# A helical minibinder against a Bathyarchaeota cupin

The starting design was a helical minibinder of 91 residues. Its target was a cupin type-2 domain-containing protein from unclassified Candidatus Bathyarchaeota, possibly represented here by just one domain.

Target sequence: MKLVRSWEVEGVKVKPPYERVLKVLMSPDTHGVGGLSIGIVIIPPGSKSDKHSHEDSEEYWIVVDGRGEIEVDRERAKLEPGVVVYAPPGAEHQLFNTSQEPLKAYYIFAPPGPEKEMLKRVRR

Starting design: MDRREAARRFRALAERLRRRGTSPFSTFDVLMDDPRLWRALRDVLGDDFARLQAELLELSREGDEGDPADDRRMERLFRRLERLLEERARQ

A model of the two together, with the target as the first chain:
């Protein structure tokens, strides 16, 4: 069995204007898992991610707590606990936290890959 | 979550992180990883937390982890939060 507690994982702090904390929880490089990678994004009150895309991976988000919005390509939706969002490879996406509490969501890459840049920054 | 439980959970978090030698900036990151506790702090402390939240977020954005002055500033804000919570838990 492999188990991770997110509050024990050191993350990458992204500086303004796209302030957020990114954590890699399970991936090929951390736990030898192969099908997908799993992480957490934490967006502080009033912050947002930058507009991003990943050419070779699908991405899913699972909102665990907080509120906000997401845009995938030209579609926009509200985020709240229990919401799941999918972005196909190459789709641009951006998360927004317009609330007064942190927005916390798992993210999943299938296949793994995009998380490798985050892992390079954490190891130091 | 009521004010006594919020105070207990925050104190337990803070004590655990101090035992591990966690920096004040890293302690704040762990709090952000707990939106339920964050929401409870806002509910219990009202405007006092709103002011502290603004200061904490600004320092997290603009300050440098490991810089002694910034670490001390963050720790003072965290201790102020602890004192406010303990005060409200006694009421």
């Amino acid at each position: 069995m492999k188990l991770v507690r997110s509050w024990e994982v050191e993350g990458v702090k992204v500086k303004p204007p796209y302030e957020r904390v990114l954590k890699v929880l399970m991936s090929p490089d951390t736990h030898g898992v192969g099908g997908l990678s799993i992480g957490i994004v934490i967006i502080p009150p009033g912050s947002k991610s930058d507009k991003h895309s990943h050419e070779d991976s699908e991405e899913y988000w699972i909102v665990v707590d907080g509120r906000g919005e997401i845009e995938v390509d030209r579609e926009r939706a509200k985020l709240e606990p229990g919401v799941v969002v999918y972005a196909p490879p190459g789709a641009e996406h951006q998360l927004f936290n317009t609330s007064q509490e942190p927005l916390k969501a798992y993210y999943i890459f299938a296949p793994p890959g995009p998380e490798k840049e985050m892992l390079k920054r954490v190891r130091r | 979550m009521d004010r006594r439980e919020a105070a207990r959970r925050f104190r337990a978090l803070a004590e655990r992180l101090r035992r591990r030698g966690t920096s004040p900036f890293s302690t704040f990151d762990v709090l952000m990883d707990d939106p339920r506790l964050w929401r409870a702090l806002r509910d219990v402390l009202g405007d006092d937390f709103a002011r502290l939240q603004a200061e904490l977020l600004e320092l997290s954005r603009e300050g440098d982890e490991g810089d002694p002055a910034d670490d001390r500033r963050m720790e003072r804000l965290f201790r102020r939060l602890e004192r406010l919570l303990e005060e409200r838990a006694r009421q």

The structures and binding effects described here were computed, not measured, and may be mistaken.

On binder helix 2, D29 and D33 paired with lysines on the target's strands, while M32 lay against target P44 and P102. Helix 3 set P35, W38, R39 and R42 against target D65 and the loop from Q100 to P102. From helix 4, Q53 reached target Q100, L57 rested on target P45, and R61 met target P16 and E19. Each candidate was made from the running best and compared with it.

## The target's proline-rich loops

W38Y changed a binder tryptophan that lay against target P45, E101 and P102 and hydrogen-bonded to the backbone of Q100. The edit was predicted to be harmless but no help, and was not kept. Of those partners, tyrosine retained only P102. New contacts from binder D29 to target V21 and from binder D33 to the target W7 backbone may have compensated.

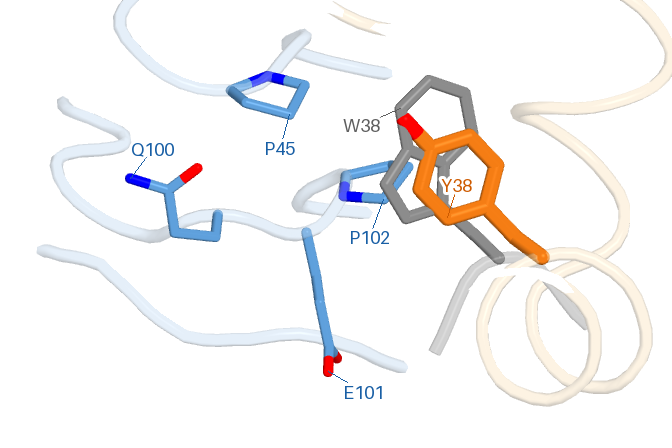
W38Y beside target P45, Q100, E101 and P102, with the old side chain gray, the new one orange and target residues blue. Dashes in these pictures mark polar contacts in a single prediction; only those that persist from model to model count as bonds in the text.

The next candidate combined R16F and R61D. Binder R16, on helix 1, had only grazed target W7 and E8, while R61 touched target P16 and formed a salt bridge with E19. The modelled interface deteriorated. F16 settled against target E8 and D61 kept only P16, while binder M32, W38 and R42 lost contacts with the target's Q100–P102 loop. An acid facing E19 was a plausible cause, though the edits were not separated.

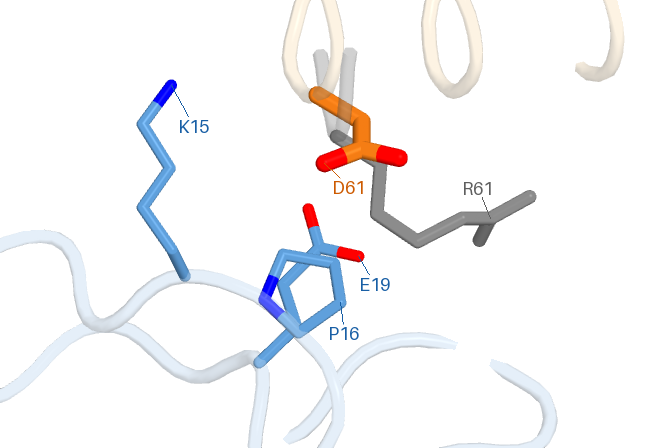
R61D with target K15, P16 and E19.

R61V put a short, branched side chain in place of the same arginine, the partner of target P16 and E19. This was predicted to impair binding. No reliable placement of the binder emerged, so loss of the arginine's reach and charge was only a possible explanation.

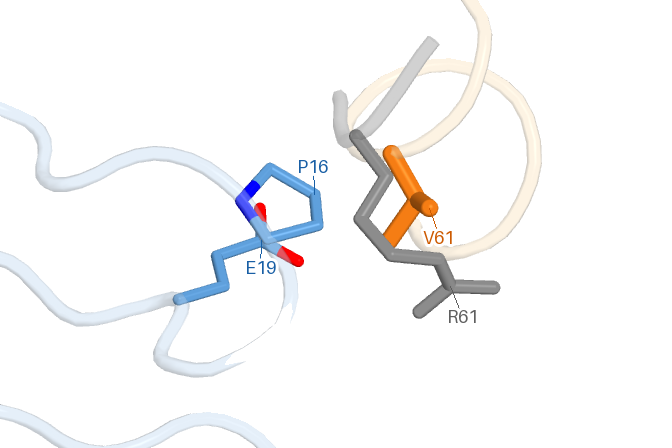
R61V near target P16 and E19.

P35M and Q53V came together. Binder P35, on helix 3, had touched target D65, P102 and K104, and Q53 had hydrogen-bonded to target Q100. The pair was predicted to improve binding and became the running best. M35 lay across target D65, E101 and P102, while V53 had no consistent partner. Binder W38 and R42 let go of Q100, but D29 gained target V21 and S60 bonded to target E19. Flexible methionine may have fitted the surface better than proline, although neither edit could be credited alone.

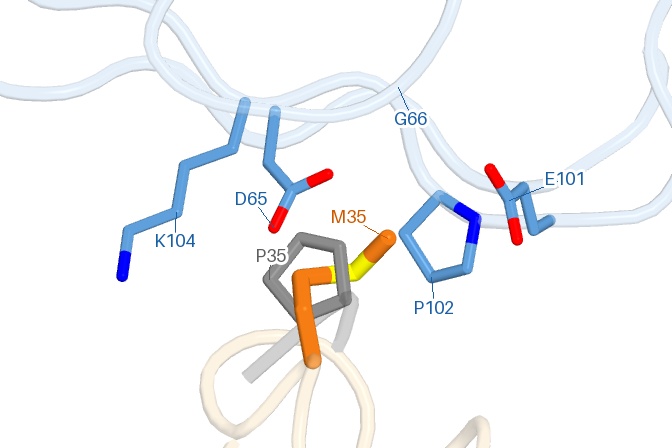
P35M among target D65, G66, E101, P102 and K104.

R61Y was tried on this new background, where the binder arginine's only steady partner was target P16. The candidate was a poorer predicted binder. Tyrosine spread across target K13, P16, E19 and P44, so wider contact was evidently not enough. A positive charge near E19 may have mattered even without a steady salt bridge.

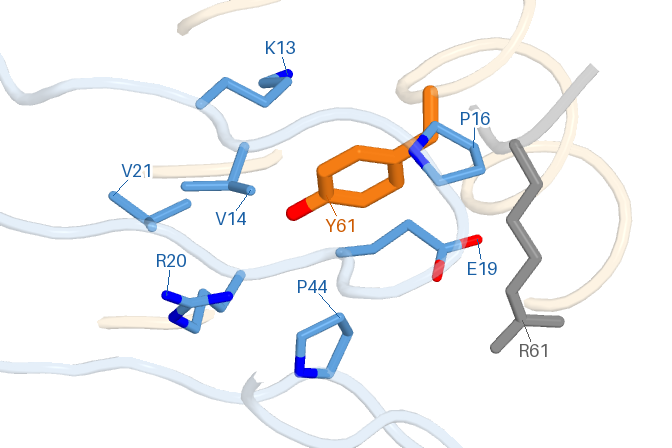
R61Y with target K13, V14, P16, E19, R20, V21 and P44.

M32F and R61K changed the binder methionine resting on target P44 and P102 and the arginine beside target P16. Together they were computed to be unfavorable. Both new residues kept those partners, and binder R20 paired with target E10. However, binder D29 lost its salt bridge to target K13, and M35 lost target E101. The stiffer ring or the shorter base may have shifted the fit.

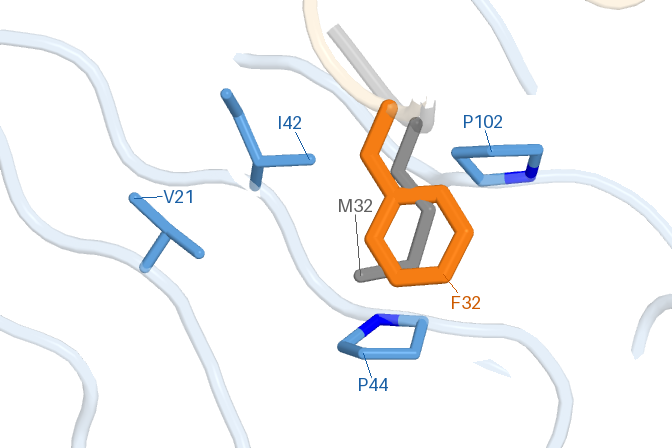
M32F against target V21, I42, P44 and P102.

## The strand lysines and the neighboring loops

D33K was paired with M35L. Binder D33 had formed salt bridges with target K23 and K104, touched I42 and made a backbone hydrogen bond to K104, while M35 covered target D65, E101 and P102. The modelled interface deteriorated sharply, and the binder could not be placed with confidence. Repulsion between the new lysine and the target's lysines seemed likely, though leucine's share was unknown.

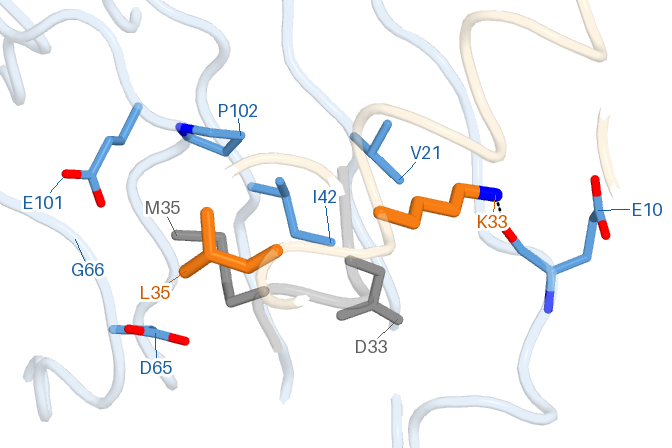
D33K and M35L with target E10, V21, I42, D65, G66, E101 and P102.

L57Y enlarged the helix 4 leucine that sat on target P45. It was predicted to be very harmful. Tyrosine met target P44 instead, and contacts disappeared between binder M35 and target E101, binder S60 and target E19, and binder R61 and target P16. The ring was probably too bulky to let the helix sit as before.

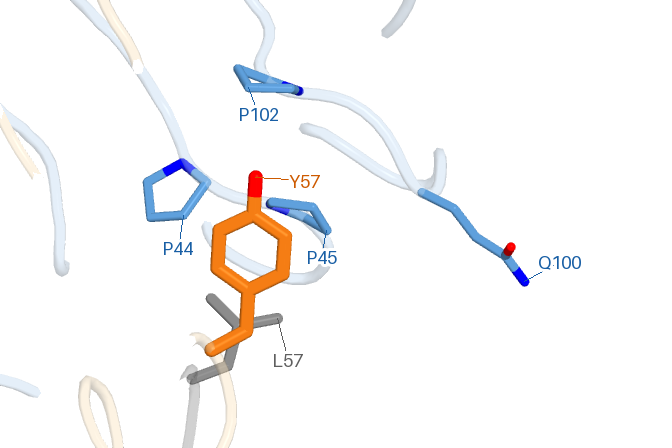
L57Y near target P44, P45, Q100 and P102.

D33E lengthened the binder acid that paired with target K23 and K104. Predicted binding was essentially unchanged, and aspartate stayed. Glutamate kept the K23 salt bridge, the I42 contact and the backbone bond to K104. It touched K104 without a salt bridge and added a hydrogen bond to target S6. The site seemed to accept either length of acid.

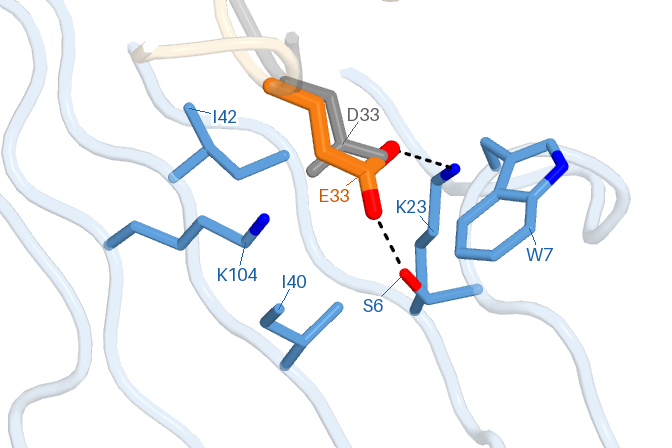
D33E among target S6, W7, K23, I40, I42 and K104.

D33T and M35I introduced branched side chains for the binder aspartate by target K23 and K104 and the methionine over target D65, E101 and P102. This candidate was a much poorer predicted binder. Its position on the target was too uncertain to assign contacts. The missing charge may have contributed, as may the poor fit of beta-branched residues in helices.

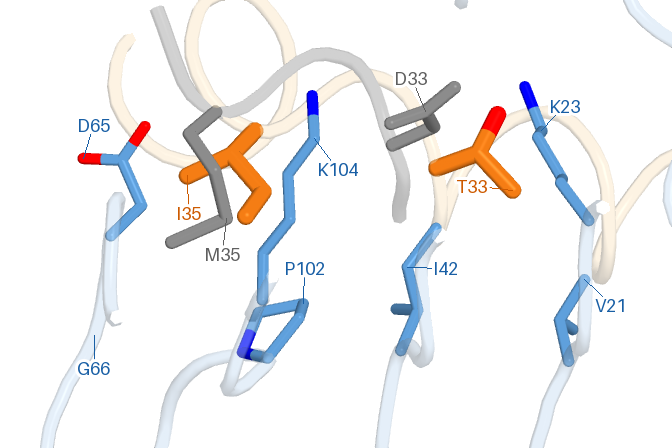
D33T and M35I with target V21, K23, I42, D65, G66, P102 and K104.

R61L replaced the binder arginine next to target P16 with a nonpolar residue. The edit was computed to be strongly unfavorable. Leucine still touched P16, and binder D64 gained a salt bridge to target K15, so the contacts did not explain the size of the drop. Losing the charge near target E19 was again a possibility.

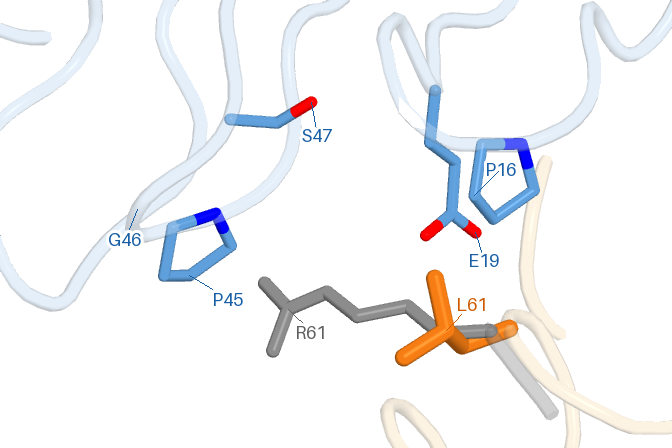
R61L beside target P16, E19, P45, G46 and S47.

D33G removed the binder side chain that engaged target K23, I42 and K104. It was predicted to impair binding. Only the backbone hydrogen bond to K104 survived, which suggested that this bond could not make up for the missing acid.

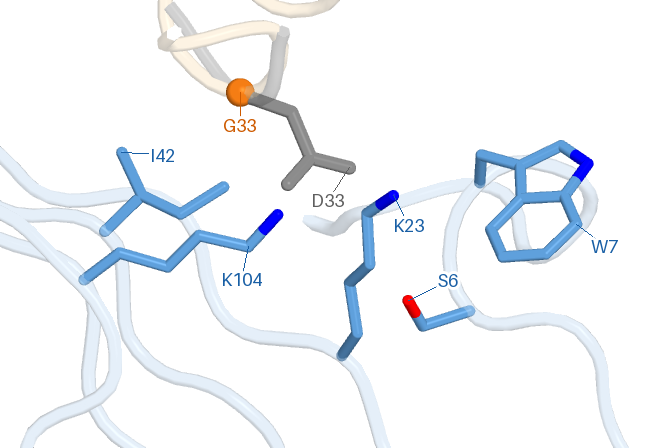
D33G with target S6, W7, K23, I42 and K104.

D33S offered the same target lysines and I42 a small hydroxyl group in place of the binder's carboxylate. Here the modelled interface deteriorated greatly. Serine too kept only the backbone bond to K104, consistent with a need for negative charge. The contacts did not show why it fared worse than glycine.

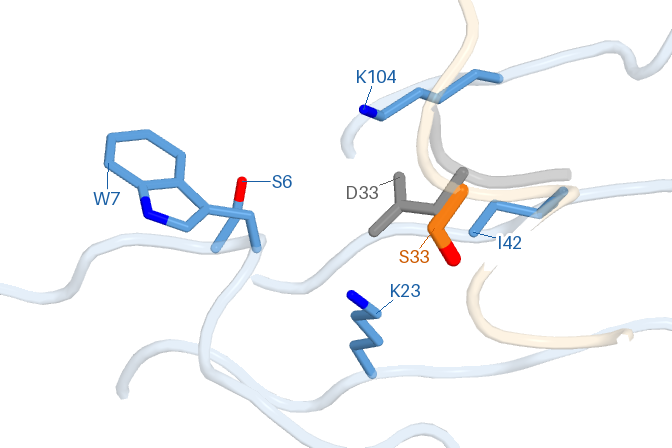
D33S with target S6, W7, K23, I42 and K104.

## Around target K13, E19 and Q100

D29K reversed the charge of a binder residue that touched target V21 and formed a salt bridge with K13. The reversal was predicted to be very harmful. Lysine kept V21 and paired with target E10, while binder S26 bonded to E10 and the binder S60 backbone to K13. Those gains apparently did not offset the cost of placing a positive charge near K13.

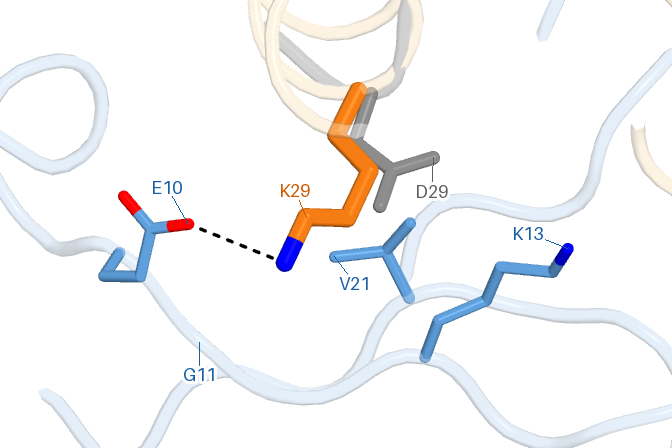
D29K near target E10, G11, K13 and V21.

S60Y replaced a helix 4 serine that hydrogen-bonded to target K13 and E19. The candidate was a better predicted binder and became the running best. Tyrosine lay against both residues, probably covering their long side chains as serine could not. Binder D29 lost its salt bridge to K13, so that pairing appeared dispensable. Binder R61 left target P16 and now formed a salt bridge with E19 and hydrogen bonds to S47 and the P45 backbone.

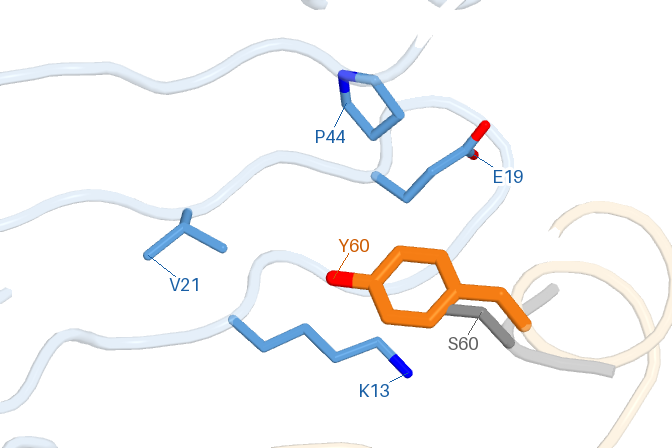
S60Y among target K13, E19, V21 and P44.

A50Q and R61A were then combined. Binder A50 had no steady partner, whereas R61 engaged target E19, P45 and S47. The pair was computed to be highly unfavorable. Q50 only brushed target Q100, and A61 touched E19 without any of the arginine's polar bonds. Binder Y60 lost E19, although D33 gained target S6 and W7. The disruption around E19 was the likelier cause.

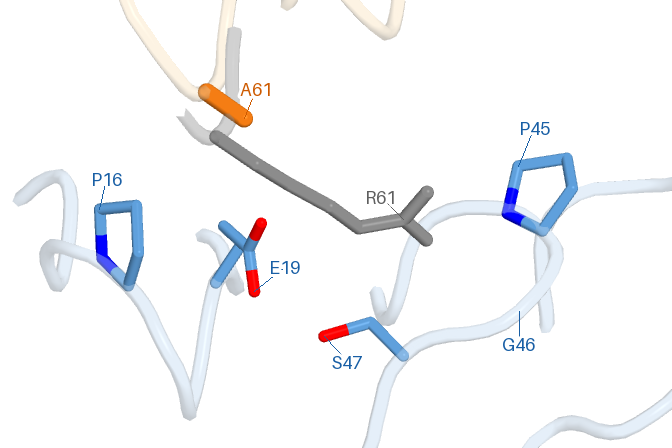
R61A with target P16, E19, P45, G46 and S47.

A50Q alone lengthened that helix 4 alanine, which stood clear of the target. The edit was predicted to impair binding. Glutamine again made only glancing contact with target Q100, and the contacts offered no clear reason for the decline.

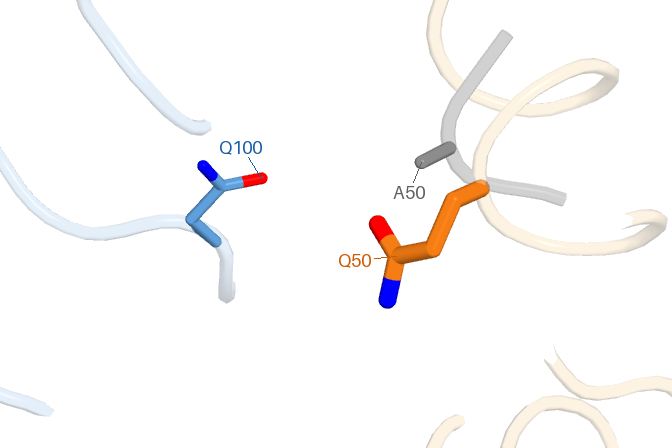
A50Q near target Q100.

R61A alone removed the binder side chain bonded to target E19, S47 and the P45 backbone. It was predicted to impair binding severely. Alanine scarcely reached target P16 and E19. This edit was thus enough for a large loss by itself, probably because it removed the arginine's charge and hydrogen bonds.

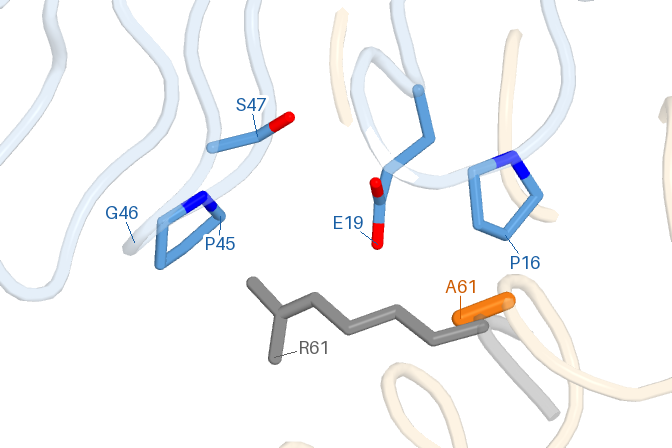
R61A alone, beside target P16, E19, P45, G46 and S47.

## The resulting interface

The best design overall carried P35M, Q53V and S60Y. It was a far better predicted binder than the starting design, and its interface was modelled with confidence.

Final design: MDRREAARRFRALAERLRRRGTSPFSTFDVLMDDMRLWRALRDVLGDDFARLVAELLELYREGDEGDPADDRRMERLFRRLERLLEERARQ

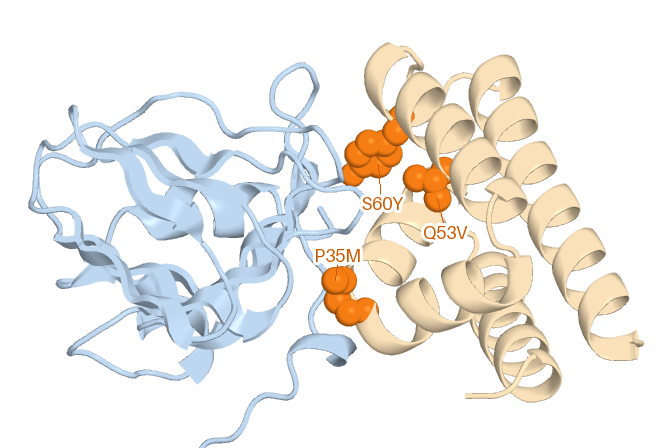
The whole final complex, with the target pale blue, the binder pale orange and side chains that differ from the start as orange spheres.

The predictions favored an acid at binder position 33, either aspartate or glutamate, facing target K23 and K104. They also favored arginine at binder position 61, where it could reach target E19, S47 and the P45 backbone. Every candidate that replaced this arginine was a poorer predicted binder, including one with lysine, although that one also carried M32F.

Around these charges, the favored design covered target P44, P45 and P102 with binder M32, L57 and W38, and tyrosine was tolerated at 38. It laid binder Y60 against target K13 and E19. Binder M35 covered target D65, E101, P102 and K104, though its predicted benefit was seen only together with Q53V. Further salt bridges, never tested by an edit, joined binder R39 to target D65 and E101, binder R42 to target E101, and binder E65 to target K13.

On the binder, the predictions argued against lysine at 29, loss of the acid at 33, glutamine at 50, a ring as bulky as tyrosine at 57, and giving up the arginine at 61.